Scientist: Our target is a nuclear transport factor 2 family protein from Actinomycetota, possibly just one domain of it, and the binder is a 67-residue minibinder.

The target's sequence is MPEPHPFRRAAESKDLELLRETLREDVVLHSPILFRGFEDRDVVAAVLTHVIAVFEDFRYLDEVVDGSTVVLRFKAMVGDRELEGIDLLELDADGKVAELTVFMRPLSAVNRFNERMIERFQASPPTAASPL

The starting binder's sequence is SEKEKEKKRKERIIRILEQLLKYFVGESGAEIRKELREILDALKNGEVSVDEAIDRMIFALYLYQNQ

Here is the predicted structure of the unmutated complex.
């Protein structure tokens, strides 16, 4: 079996520095929730960091590679609901992720995921070095 | 250098915020434009870190989409 793509390894191990390193500087993330996608390695890495924190028992089940395209199927828990999804990666010539598209089901789990993302921001509002 | 890398990060995030401000137009975009403008001004003025600006931007987008 070939070794898992570094993005897969980083996401499964929750190694956020490695995860960031797999992304091209101008990577684009197409979220399953938001109308507009996210761009930029630092922005995308931050989104993924929040996602990893919300997902419980996250694991990839399948990896399919066709040239520069990698498809990773995953499952996770969000509270008491199981979520299933696909990360569609398009790689550049250096093997960095240039584009990531995320698909998820079922709708009720996706809604719970979105609620948990919002709760995360409300419970820990972003602050500079001093909260004032 | 680390200082030059951070300056480049800041410049990229400023550009992204400016692009988002152009994307959200008209009366329907008024609330998110206000929040994005506040983030942009705070970042330019050194009142928030790049990482804090990123998190605020992500949160603003999530709130907007859930209305």
């Amino acid at each position: 079996m070939p070794e898992p793509h570094p993005f897969r390894r980083a996401a499964e191990s929750k190694d956020l520095e490695l995860l960031r390193e797999t992304l091209r500087e101008d990577v684009v993330l197409h979220s399953p929730i938001l109308f507009r996608g996210f761009e930029d390695r630092d922005v995308v890495a931050a989104v993924l960091t929040h996602v990893i924190a919300v997902f419980e028992d996250f694991r990839y089940l399948d990896e399919v590679v066709d040239g520069s395209t990698v498809v990773l199927r995953f499952k996770a828990m969000v509270g008491d609901r199981e979520l299933e999804g696909i990360d569609l990666l398009e790689l550049d010539a250096d093997g960095k992720v240039a584009e990531l598209t995320v698909f998820m089901r079922p709708l009720s789990a996706v809604n719970r995921f979105n609620e948990r993302m919002i709760e995360r921001f409300q419970a820990s509002p972003p602050t500079a070095a001093s909260p004032l | 250098s680390e200082k030059e890398k951070e300056k480049k990060r800041k410049e990229r995030i400023i550009r992204i915020l400016e692009q988002l401000l152009k994307y959200f137009v008209g009366e329907s975009g008024a609330e998110i434009r206000k929040e994005l403008r506040e983030i942009l001004d705070a970042l330019k003025n050194g009142e928030v870190s790049v990482d804090e600006a990123i998190d605020r931007m992500i949160f603003a987008l999530y709130l907007y989409q859930n209305q």

What does the site look like?

Colleague: The target offers a hydrophobic surface made of helix residues V43, A46, V47, M117, I118 and F121 and loop residues I33, L34, F35 and F38. Alongside lie R36 and the acidic E25, D40 and D42. The binder's first helix faces mainly the charged residues, and its third helix the hydrophobic ones. All the structures and outcomes here are computed predictions, with no experimental measurement behind them.

Scientist: The first step swaps a residue in the binder's third helix. Should I58L be considered a gain-of-binding variant?

Colleague: No, it is predicted to lose binding, so we keep the starting design. Isoleucine and leucine both nestle against the target's F38, A46, V47 and F121, so the contacts alone don't explain the loss. Leucine branches one carbon farther from the backbone, and that shape may fit less comfortably.

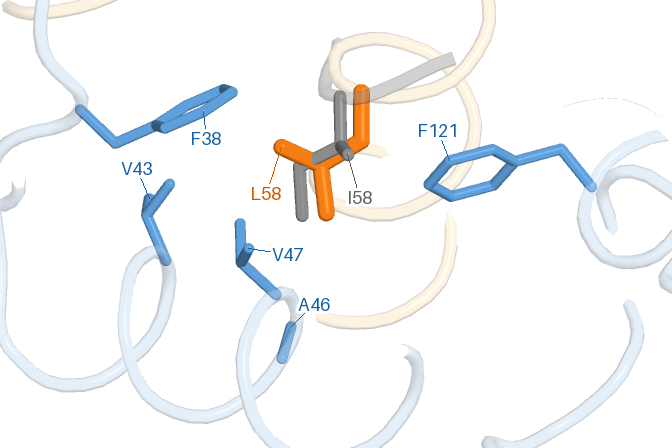
The I58L swap beside target residues F38, V43, A46, V47 and F121, with the old side chain in gray, the new one in orange and the target's residues in blue. Dashes in these pictures mark polar contacts in a single prediction; the description keeps to bonds found in a majority of the models.

Scientist: Predict the outcome of Y62F, on the same helix, for complex formation.

Colleague: It is predicted to leave complex formation about the same, and isn't kept. Tyrosine touches the target's L34, F38 and M117, while phenylalanine touches I33 and M117. Elsewhere, the binder's R12 stops resting against the target's E25. The ring finds hydrophobic neighbours either way, which suggests the hydroxyl is dispensable in this design.

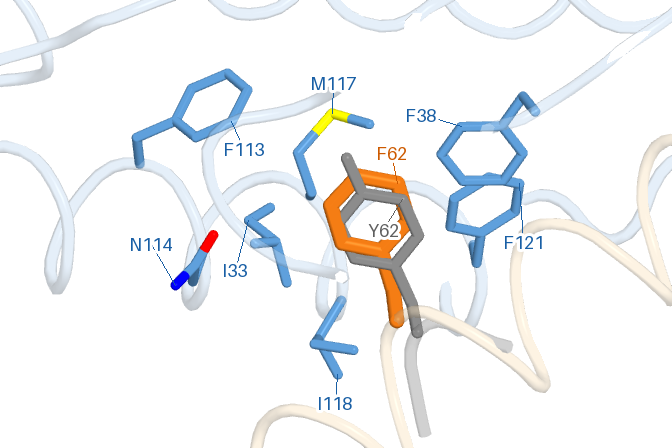
Y62F among target residues including I33, F38 and M117.

Scientist: Does binding get worse or better with I54F?

Colleague: Far worse, by the prediction. The binder's I54, in the third helix, lies against the target's D42 and V43. With phenylalanine there, the binder can't be placed on the target with confidence, so there are no new contacts to interpret. The rigid ring may be a poor shape for this spot. Isoleucine stays.

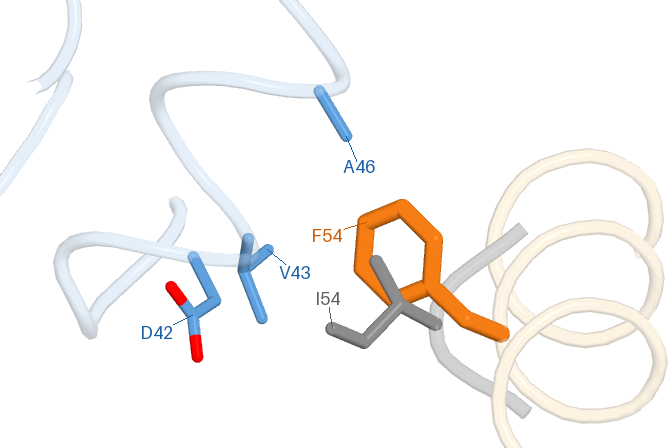
I54F with target residues D42, V43 and A46.

Scientist: Explain what Q65N, near the end of the third helix, does to binding.

Colleague: It leaves predicted binding essentially unchanged, so we keep glutamine. Both amides touch the target's I33 and L34, and the shorter asparagine adds a hydrogen bond to the I33 backbone. The binder's R12 again loses its close fit against E25. A new hydrogen bond needn't bring a net gain, since both partners could otherwise bond to water.

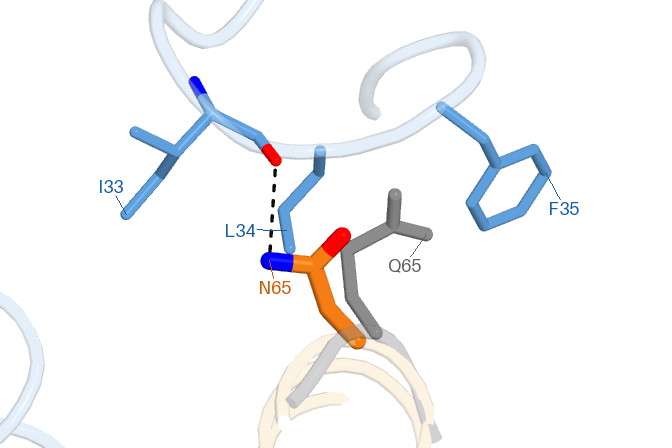
Q65N next to target residues I33, L34 and F35.

Scientist: Over on the first helix, does L20N improve affinity?

Colleague: Yes, predicted affinity improves, and this becomes the best design so far. Leucine merely leans on the target's R36, whereas asparagine forms a hydrogen bond with it. The binder's F24 and Q65 also come into contact with R36, with Q65 bonding to its backbone, although N66 loses touch with the target's I118. A polar partner plausibly suits the arginine better and helps the neighbours gather around it.

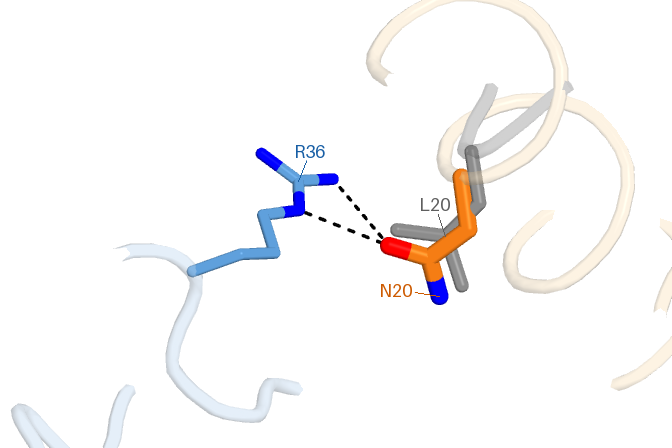
L20N and the target's R36.

Scientist: With N20 in place, describe the change in predicted affinity from R9H, also in the first helix.

Colleague: Predicted affinity falls, so arginine stays. The binder's R9 forms a salt bridge with the target's D42. Histidine still touches D42 and hydrogen-bonds to it, but it is shorter and mostly uncharged at neutral pH, and the salt bridge disappears. That lost charge pairing is the likely cause, though the binder's F59 and Y62 also let go of the target's Q122 and F38, respectively.

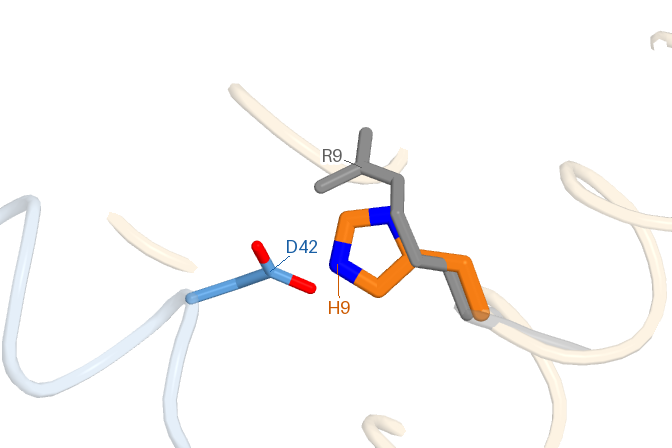
R9H and the target's D42.

Scientist: Should I58V be considered a gain-of-binding variant?

Colleague: No, predicted binding is neutral, and the best design so far stands. The smaller valine keeps the target's F38, V47 and F121 but no longer reaches V43 or A46. The binder's D55 loses its hydrogen bond to H50, while Y62 trades F38 for I118 and a hydrogen bond to N114. Valine, like isoleucine, branches at the first side-chain carbon, which may be why it is tolerated where leucine is not.

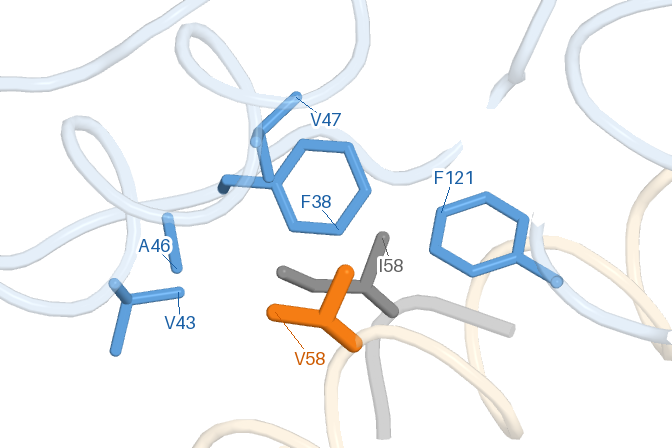
I58V among target residues F38, V43, A46, V47 and F121.

Scientist: Predict the outcome of Y23F, in the first helix, for complex formation.

Colleague: Complex formation is predicted to be largely unaffected, and we keep tyrosine. Either ring rests against the target's F35 and R36. Aromatic rings pair well with both phenylalanine and arginine, so the hydroxyl seems to add little.

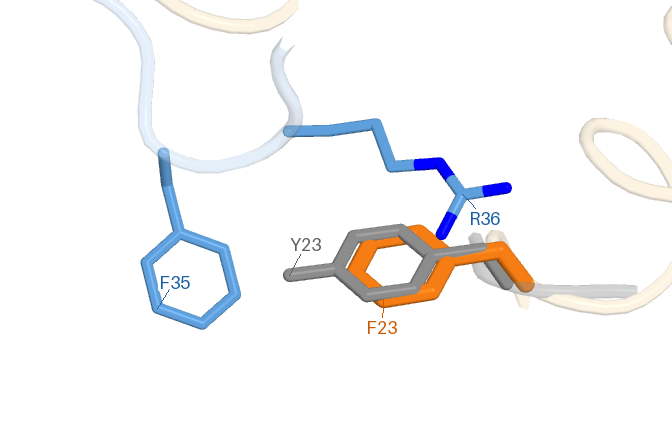
Y23F beside target residues F35 and R36.

Scientist: Does binding get worse or better with E52A, early in the third helix?

Colleague: Most likely neither, according to the prediction, so it isn't adopted. The binder's glutamate touches P126 in the target's tail, while alanine only grazes P126 and A128. Removing the charge and most of the side chain has little effect, which suggests this contact is peripheral.

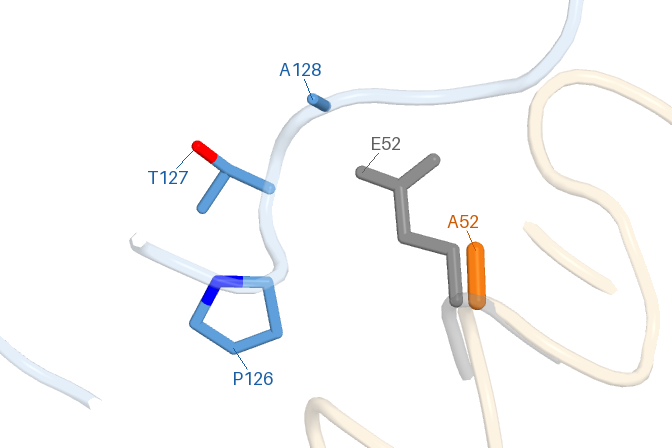
E52A near target residues P126, T127 and A128.

Scientist: Explain what N66Q, at the far end of that helix, does to binding.

Colleague: It leaves predicted binding about where it is, and asparagine stays. Both amides hydrogen-bond to the target's N114, so the extra length seems easy to accommodate. The binder's Y62 again exchanges F38 for N114 and I118, with no evident net benefit.

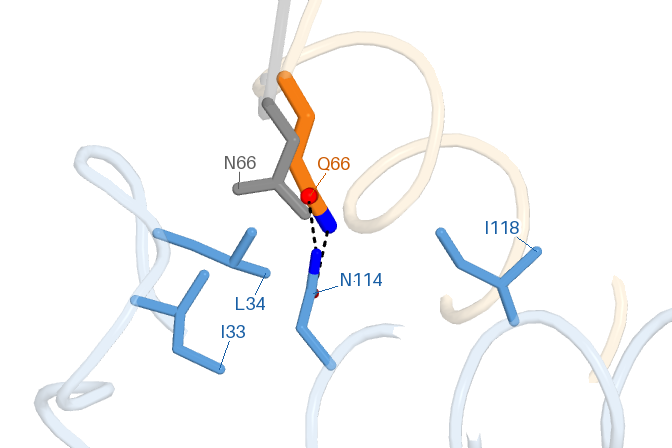
N66Q with target residues I33, L34, N114 and I118.

Scientist: Does M57H, also in the third helix, improve affinity?

Colleague: No, predicted affinity is steady, so we retain methionine. The binder's M57 lies against the target's V43, which histidine only brushes. Apparently a fairly large side chain can serve here even with light contact.

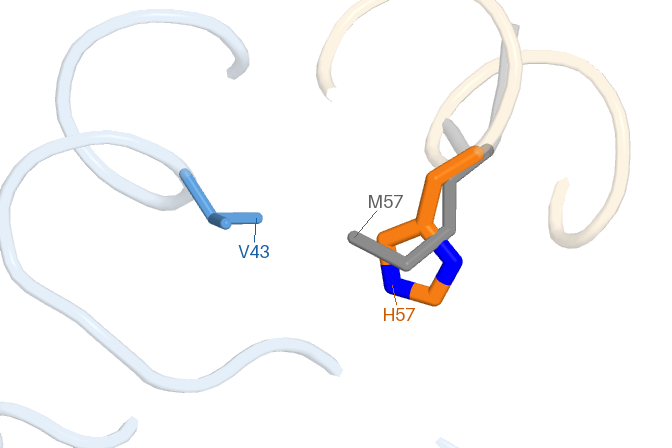
M57H and the target's V43.

Scientist: Describe the change in predicted affinity resulting from E52R.

Colleague: Predicted affinity holds steady, and the swap is set aside. Arginine touches the target's T127 where glutamate touches P126. Negative, neutral and positive side chains all fare alike, so the target's tail appears indifferent to charge at this binder position.

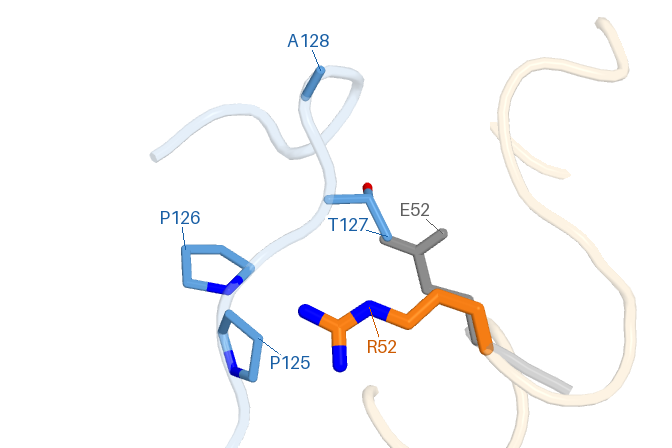
E52R beside target residues P125, P126, T127 and A128.

Scientist: Should I54L be considered a gain-of-binding variant?

Colleague: No, it is predicted to lose binding by a large margin, and isoleucine stays. Leucine touches the same target residues, D42 and V43, so the contacts don't reveal why. Since phenylalanine also fares badly, I infer that this spot depends on isoleucine's particular shape, and that hydrophobicity alone isn't enough.

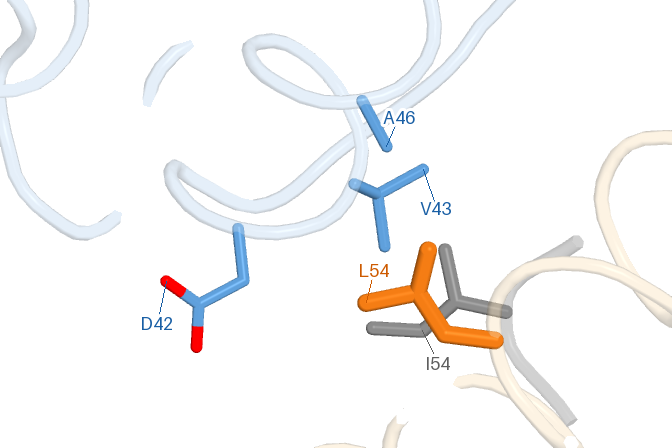
I54L with target residues D42, V43 and A46.

Scientist: Predict the outcome of M57A for complex formation.

Colleague: Complex formation is predicted to be disfavoured, so the best design so far is unchanged. Methionine covers the target's V43, but alanine makes no lasting contact with the target. The binder's Y62 leaves F38 and bonds to N114, and L63 meets I118, yet these shifts don't make up the loss. Given that histidine is tolerated, the position seems to need some bulk beside V43.

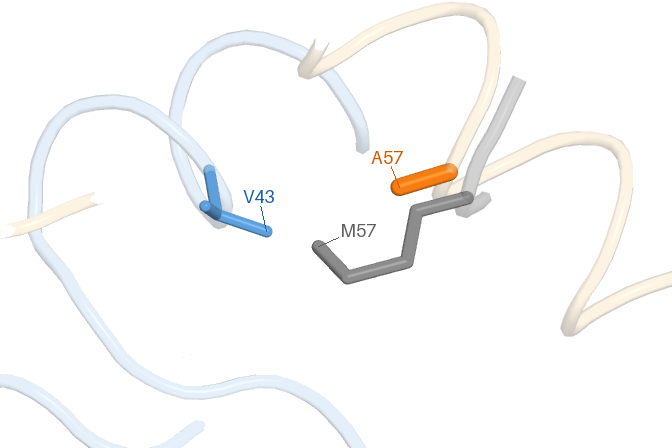
M57A and the target's V43.

Scientist: Does binding get worse or better with Y62K?

Colleague: Worse, most likely, in the prediction, so we keep tyrosine. Lysine hydrogen-bonds to the target's N114 and still touches M117, but gives up L34 and F38. A slender, charged chain is probably a poor substitute for a ring on this hydrophobic surface, which fits with phenylalanine being tolerated.

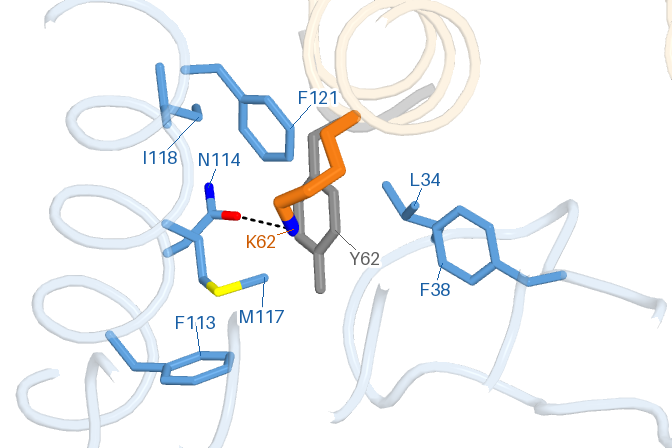
Y62K among target residues including L34, F38, N114 and M117.

Scientist: Explain what F59K, in the third helix, does to binding.

Colleague: It enhances predicted binding, and joins N20 in the best design so far. Phenylalanine touches the target's F121 and Q122. Lysine keeps the F121 contact and adds a hydrogen bond to that residue's backbone, so its carbon chain and amino tip may both be useful. The binder's Y62 also engages N114 and L63 meets I118, while the D55 bond to H50 and the Y62 contact with F38 are lost. Similar shifts accompany neutral and unfavourable swaps, so lysine's own interaction is the more plausible explanation.

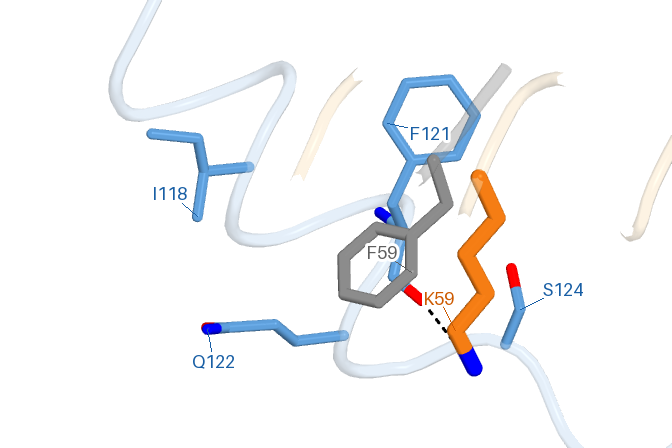
F59K beside target residues I118, F121, Q122 and S124.

Scientist: With N20 and K59 both present, does I58L improve affinity?

Colleague: No, predicted affinity drops, as it does in the starting design, and isoleucine stays. Both side chains touch the target's F38, V43, A46, V47 and F121, so again the contacts offer no explanation. The repeated result supports a preference for branching close to the backbone.

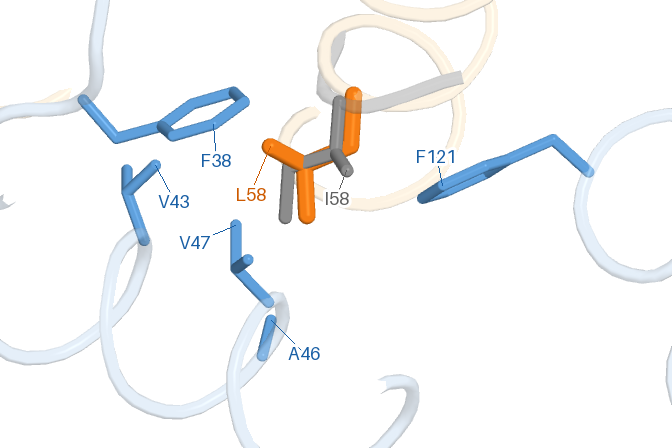
I58L among target residues F38, V43, A46, V47 and F121.

Scientist: Which design comes out best overall?

Colleague: The one carrying L20N and F59K. Its predicted binding is far better than the starting design's, and its interface is modelled with confidence.

Its sequence is SEKEKEKKRKERIIRILEQNLKYFVGESGAEIRKELREILDALKNGEVSVDEAIDRMIKALYLYQNQ

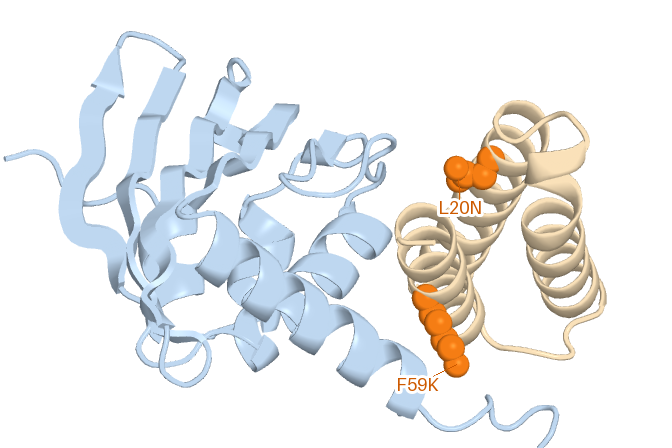
The whole final complex, with the target in pale blue, the binder in pale orange and the side chains that differ from the start as orange spheres.

Scientist: So what does this target want from a binder?

Colleague: On the binder's third helix, the predictions favour isoleucine at 54 against the target's D42 and V43, isoleucine or valine at 58 in the hydrophobic patch, some bulk at 57 and an aromatic ring at 62. Lysine is favoured at 59, where it can reach the backbone of the target's F121.

On the first helix, they favour asparagine at 20 to bond with the target's R36, and arginine at 9 to pair with D42. The binder's R12 also forms salt bridges with the acidic patch, though no swap tests it. Position 52 is permissive, either ring tried serves at 23, and either amide serves at 65 and 66.

The predictions argue against leucine at 54 or 58, phenylalanine at 54, alanine at 57, lysine at 62 and histidine at 9. Above all, they warn against disturbing I54, where even a swap that keeps the same neighbours brings a large predicted loss.